Replacements in an antibody Fv designed against a Ruminococcus thioredoxin family protein

The target was a thioredoxin family protein from Ruminococcus.

Target sequence: MLLLPVIEIRGNSKEIFNNKDLYIVDFYASWCNPCKILLPTIEEVGRKENITIYKCNIDDNTELTKNFHIMSVPTLVFVKDGQEMKRLSGVHSKDEILTEYYSLRDSEL

Starting Fv, with the heavy chain (HC) and light chain (LC) each numbered sequentially: VH: EVQLQQSGTVLARPGASVKMSCKASGYTFTNYAMHWVKQRPGQGLEWIGTISPRSGVTSYNQKFKGKAKLTAVTSASTAYMEVSSLTNEDSAVYYCTRGGYYGDGLDDYWGQGTSVTVSS VL: DVLMTQTPLSLPVSLGDQASISCRSSQSLSYENVNTGLEWYLQKPGQSPKLLIYKISNRYSGVPDRFSGSGSGTDFTLKISRVEAEDLGVYYCFQNLLTYTFGGGTKLEIK

Predicted complex (target, then binder):
């Protein structure tokens, strides 16, 4: 089984909280065209930068969606040590996403 | 048969709020997103926003953030839109329209429209 | 946001004429890995809009074959090969790729 840096969350799974490293949760919906525009960027960030990104379909993961208080899509939530560090709403470039990710990773020192 | 029945005409004063409804029948309400569209008299159509009835999550046209609030009550198969701080610019016909099955854009099922008139 | 500009604003015709309506987007709607959701609607007086064309060129169910859509990138066209009385009304283009934006409308009316 291949380890993939972009992972779909299923059934309101809370396994993402077992990951203590910095990761991103991509909250999206199938009816959200801006989410579809963001998808190639998410795949590129995950695969090429080896950043763990969990994809969370809001309609298939309603409890997780409520727990994160997601009010709009797309929303990227940056999580470190089980805690939300920052969120970005709307479509963002690879550079914007990476800037936030590496800023948060570097600040732990 | 898919039907979207919207609430009746509203006459309102500036500064007030109006809450209108869109009752769905003939399909599984939670399987489709609901969109709202504005049309001023003699003018074109503007997308306001979208709500997922299953999750309650919304996506808004930036122009309408803070102006429009979308909600849904799944037990009643009804979507609602509230438009606040009314001005003459809010006088319009407001449509609900069903989205395609999980993200196929707009579908061809539209409500009959709710007319809102804001008088000074 | 993506602006959708329609021309002409008004298109007077005689019945049986060919009609052509242009829609131009402020940004390319050709985006890798996402099909363009460029659509055309007809709104008759006192009615809600009705879908004619989806994904640039596909006729919706029940739409006569005298309607055709074409285009790519930023330029899109709706053609009606022989205008009938039931075709009169306001035509809107619509993009659903980058948020959701309607064009300003083109009124097809009798000369």

All structures and binding effects described here were computed estimates and would need to be confirmed by experiment.

The first variant combined HC Thr50Trp and HC Arg54Lys, both in CDR-H2. The old residues had no assignable contacts, because the starting complex could not be modelled reliably. Predicted binding improved greatly, and the variant became the parent, the design to be edited next. HC Trp50 lay against target Trp31, Ser72 and Val73, while HC Lys54 touched target Asp59 and formed a salt bridge with Asp60. A large ring on a hydrophobic patch plausibly anchored the loop, although the replacements were not separated here.

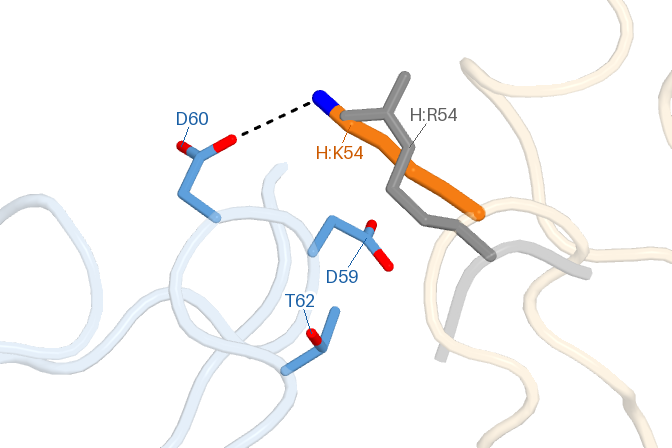
HC Arg54Lys near target Asp59, Asp60 and Thr62, with the old side chain gray, the new one orange and target residues blue. Dashes in these pictures mark polar contacts in a single prediction; the text follows the consensus of the predictions, so the two can differ.

HC Gly100Glu in CDR-H3 was paired with LC Asn96Gln in CDR-L3. The glycine had no stable contact, and the asparagine hydrogen-bonded to target Asn33. This variant was predicted to bind better and became the parent. HC Glu100 only grazed target Trp31 and Asn33, while LC Gln96 reached target Pro34. HC Tyr102 left target Trp31 and gained a backbone hydrogen bond to Asn33, HC Trp50 reached target Ile58, and LC Leu97 bonded backbone to backbone with target Val91. The gain may have come from this broader settling.

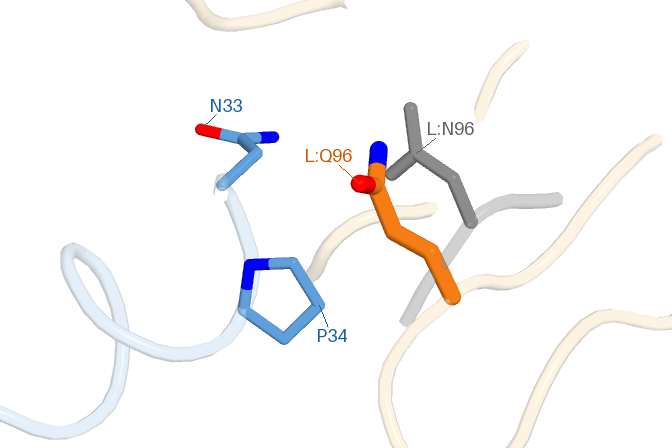
LC Asn96Gln near target Asn33 and Pro34.

LC Tyr31Leu replaced a CDR-L1 ring that rested on target Ser93. Predicted binding held steady, and the parent was retained. The leucine touched target Val91 and Ser93, and HC Tyr101 met target Trp31. An aliphatic side chain apparently covered this surface about as well as the ring.

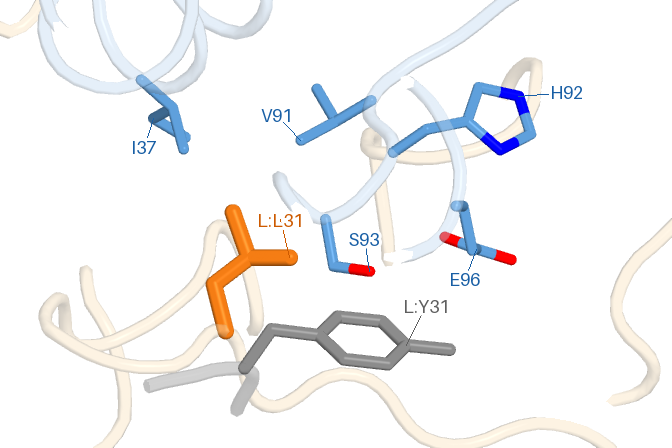
LC Tyr31Leu near target Val91, His92 and Ser93.

HC Val57Phe enlarged a CDR-H2 residue that contacted target Ile58. The modelled grip tightened, and the replacement was carried forward. The phenylalanine kept Ile58 and extended to Thr62, Thr65 and Lys66 on a target helix. Covering surface beyond the reach of valine probably outweighed the loss of the contact between HC Trp50 and target Ile58 and of the backbone bond from HC Tyr102 to target Asn33.

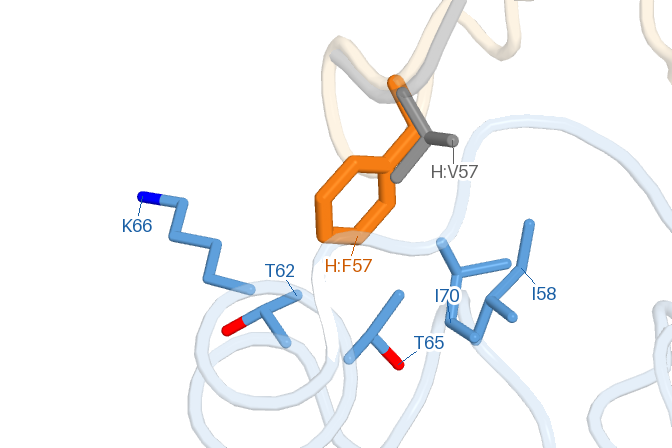
HC Val57Phe near target Ile58, Thr62, Thr65 and Lys66.

HC Gly105Asn in CDR-H3 was next combined with LC Tyr31Leu. The glycine had no lasting contact, whereas in this parent the tyrosine touched target Val91, His92 and Ser93 and hydrogen-bonded to the backbone of Val91 and His92. Predicted binding was essentially unchanged, and neither replacement was kept. HC Asn105 did not engage the target, and LC Leu31 again touched target Val91 and Ser93, suggesting that the tyrosine's hydrogen bonds were dispensable.

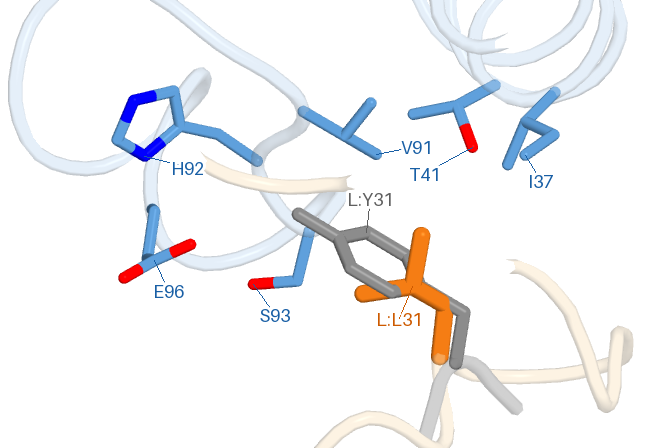
LC Tyr31Leu near target Ile37, Val91, His92 and Ser93.

HC Trp50Thr restored the starting residue in place of the ring lying on target Trp31 and Val73. The variant was predicted to bind worse and was dropped. Threonine touched only target Trp31. HC Ser52 gained a hydrogen bond to that residue, and HC Phe57 shifted from target Thr62 and Lys66 toward Trp31 and Ile70. This isolated reversion suggested that the tryptophan both filled the hydrophobic patch and kept its neighbours in place.

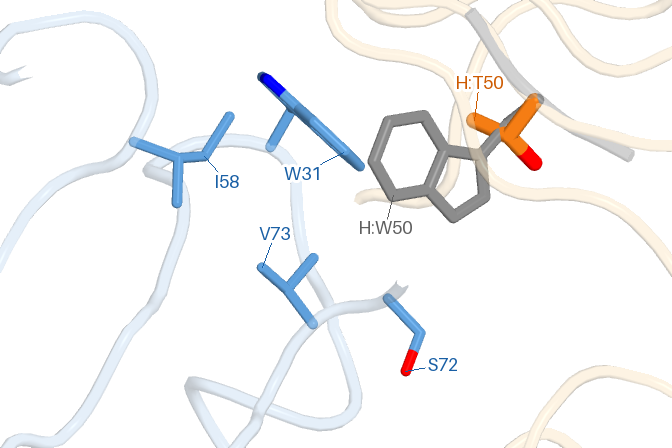
HC Trp50Thr near target Trp31, Ile58, Ser72 and Val73.

HC Ser52Arg in CDR-H2 was introduced with LC Gly37Leu in CDR-L1. The serine touched target Trp31 and hydrogen-bonded to Asp59, and the glycine was marginally in contact with target Ile37. Predicted binding deteriorated sharply, so the parent stood. No dependable complex emerged. Both replacements added bulk where small residues sat near the target, and either could have caused crowding.

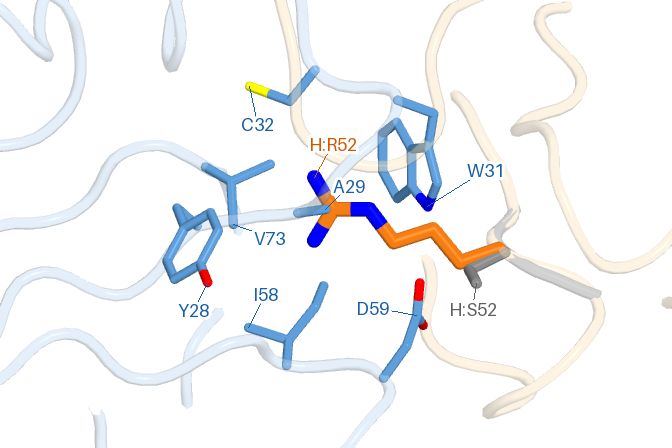
HC Ser52Arg near target Trp31, Ile58 and Asp59, with the variant superimposed on the parent's pose.

HC Ser52Thr and HC Phe57Tyr altered the same serine and the ring spanning target Ile58, Thr62, Thr65 and Lys66. The computed grip loosened greatly, and both were discarded. The binding mode was again uncertain. An added methyl at HC 52 or hydroxyl at HC 57 may have been too much for a close fit, but no contacts were available to distinguish these possibilities.

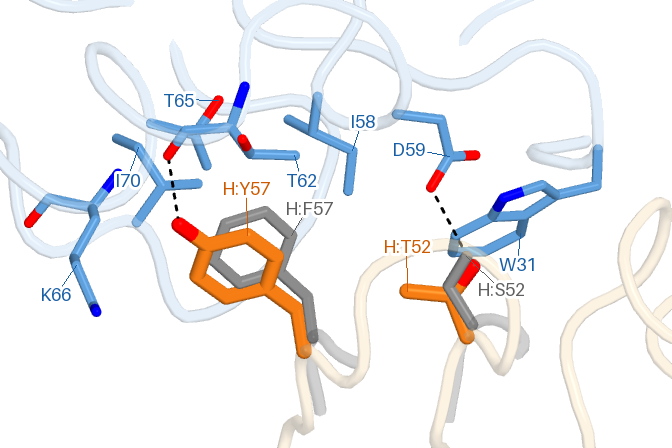
HC Ser52Thr and HC Phe57Tyr near target Trp31, Ile58, Asp59, Thr62, Thr65 and Lys66.

HC Tyr102Ser and LC Gln96Thr shortened two residues beside target Asn33. The tyrosine bonded to its backbone and touched both it and target Lys36, while the glutamine bonded to it and touched both it and target Pro34. Predicted binding was reduced, and the parent was kept. HC Ser102 only brushed target Lys36, and LC Thr96 scarcely reached target Pro34. Losing the hold on target Asn33 from both chains was the likely cause.

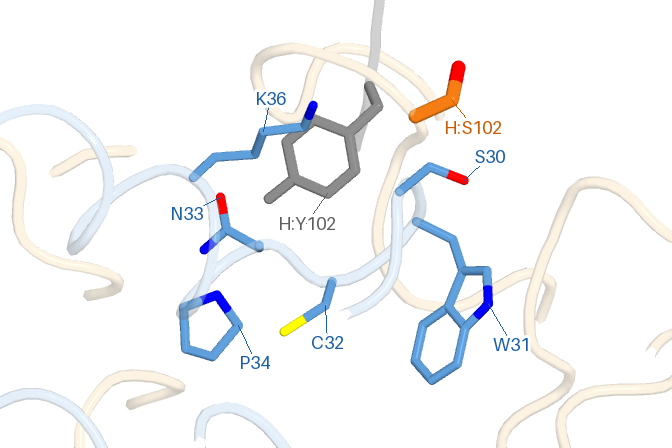
HC Tyr102Ser near target Asn33, Pro34 and Lys36.

LC Val34Asn changed a CDR-L1 residue with no persistent target contact. The variant was expected to bind about equally well and was not adopted. The asparagine also stayed clear of the target, consistent with a position outside the interface.

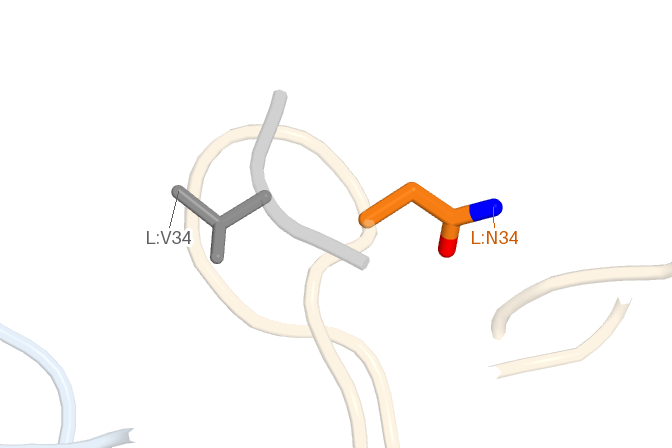
LC Val34Asn, with no target residue close enough to be drawn.

HC Lys54Gly was combined with LC Leu97Phe in CDR-L3. The lysine touched target Asp59 and paired with Asp60, while the leucine lay on target Ile37 and Val91 and made a backbone bond to the latter. Predicted binding fell far below that of the parent, which was retained. The complex could not be placed with confidence. Removal of the salt bridge, a poor fit for the rigid ring, or both could have been responsible.

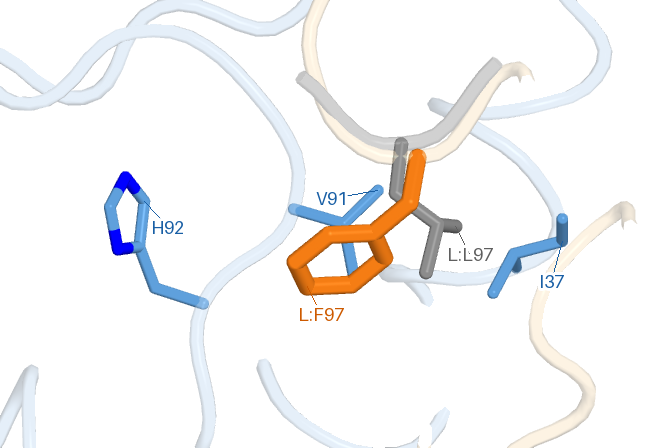
LC Leu97Phe near target Ile37, Val91 and His92, with the variant superimposed on the parent's pose.

HC Lys54Arg and HC Tyr102Asn replaced the lysine at target Asp59 and Asp60 and the tyrosine at target Asn33 and Lys36. The modelled grip neither tightened nor loosened appreciably, leaving the parent in place. Arginine preserved the contacts of lysine, including the salt bridge. HC Asn102 disengaged, but backbone hydrogen bonds formed from HC Gly99 to target Asn33 and from HC Tyr101 to target Asn33 and Lys36, perhaps in compensation. Either basic residue thus seemed acceptable at HC 54, pointing to HC Trp50 as the likelier source of the first gain.

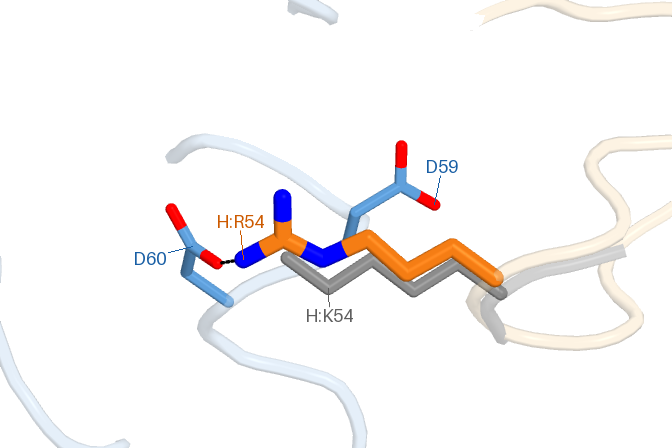
HC Lys54Arg near target Asp59 and Asp60.

LC Gln96Tyr put a ring in place of the amide that bonded to target Asn33 and touched Pro34. Predicted binding was greatly reduced, and the replacement was rejected. Tyrosine still touched target Asn33 but lost the hydrogen bond and the Pro34 contact, and neighbouring LC Leu97 lost its backbone bond to target Val91. The ring probably displaced CDR-L3.

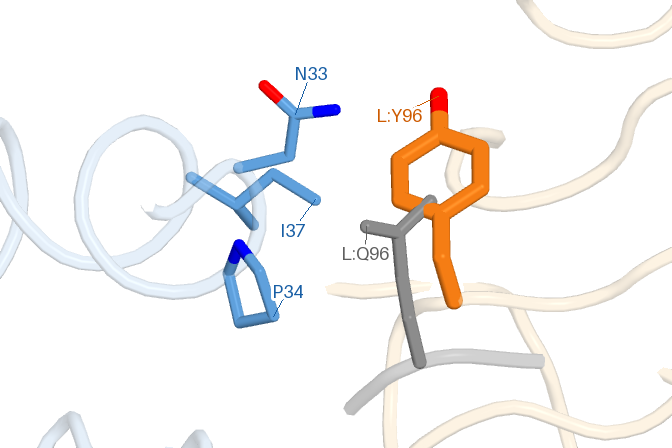
LC Gln96Tyr near target Asn33, Pro34 and Ile37.

LC Tyr31His and LC Leu97Phe changed the tyrosine lying along target Val91, His92 and Ser93 and the leucine at target Ile37 and Val91. This variant was predicted to bind much worse and was set aside. LC His31 touched target Ile37 and Val91 and bonded to Thr41, while LC Phe97 only skimmed target Pro34 and Val91, without the backbone bond. Both variants containing LC Phe97 fared badly, which implicated it, although it was never tested alone.

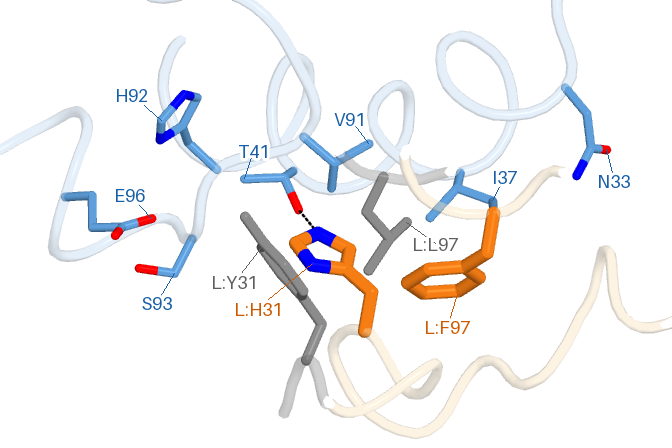
LC Tyr31His and LC Leu97Phe near target Ile37, Thr41, Val91, His92 and Ser93.

HC Tyr101Arg replaced a CDR-H3 residue in faint contact with target Asn33. Predicted binding deteriorated, and the parent was kept. The arginine lay against target Trp31, but LC Tyr31 lost its packing with target Val91 and His92, and LC Leu97 lost target Ile37. The new contact may have tilted the Fv at the light chain's expense.

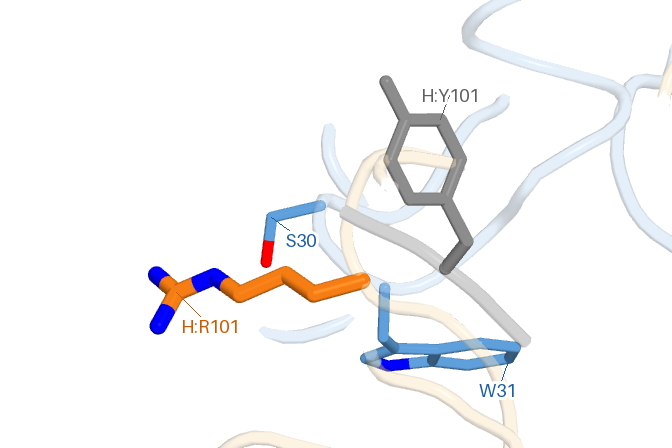
HC Tyr101Arg near target Ser30 and Trp31, with the parent superimposed on the variant's pose.

The best design was therefore the fourth variant, carrying HC Thr50Trp, Arg54Lys, Val57Phe and Gly100Glu with LC Asn96Gln. It was predicted to bind far better than the starting Fv, through a confidently modelled interface.

Final sequence: VH: EVQLQQSGTVLARPGASVKMSCKASGYTFTNYAMHWVKQRPGQGLEWIGWISPKSGFTSYNQKFKGKAKLTAVTSASTAYMEVSSLTNEDSAVYYCTRGEYYGDGLDDYWGQGTSVTVSS VL: DVLMTQTPLSLPVSLGDQASISCRSSQSLSYENVNTGLEWYLQKPGQSPKLLIYKISNRYSGVPDRFSGSGSGTDFTLKISRVEAEDLGVYYCFQQLLTYTFGGGTKLEIK

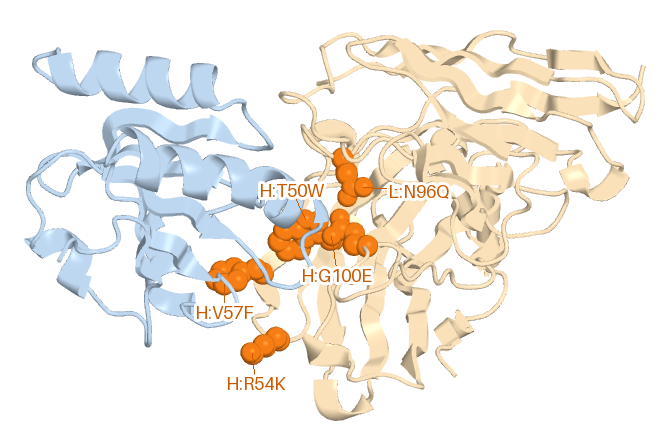
The final complex, with the target pale blue, the binder pale orange and side chains differing from the start as orange spheres.

Overall, the predictions favored large aromatic residues in CDR-H2: tryptophan at HC 50 over target Trp31 and Val73, and phenylalanine at HC 57 between target Ile58 and the adjacent helix. They also favored a small serine at HC 52 bonding to target Asp59, and lysine or arginine at HC 54 facing target Asp60. Target Asn33 was best met by hydrogen bonds from glutamine at LC 96 and from CDR-H3, with or without HC Tyr102. Target Ile37 and Val91 suited leucine at LC 97 with its backbone bond intact, while LC 31 accepted tyrosine or leucine. The clearest choices to avoid were threonine at HC 50, tyrosine at LC 96 and arginine at HC 101. Larger residues at HC 52 or LC 37, glycine at HC 54, tyrosine at HC 57, and histidine at LC 31, threonine at LC 96 or phenylalanine at LC 97 were also disfavored, but on evidence from paired replacements only.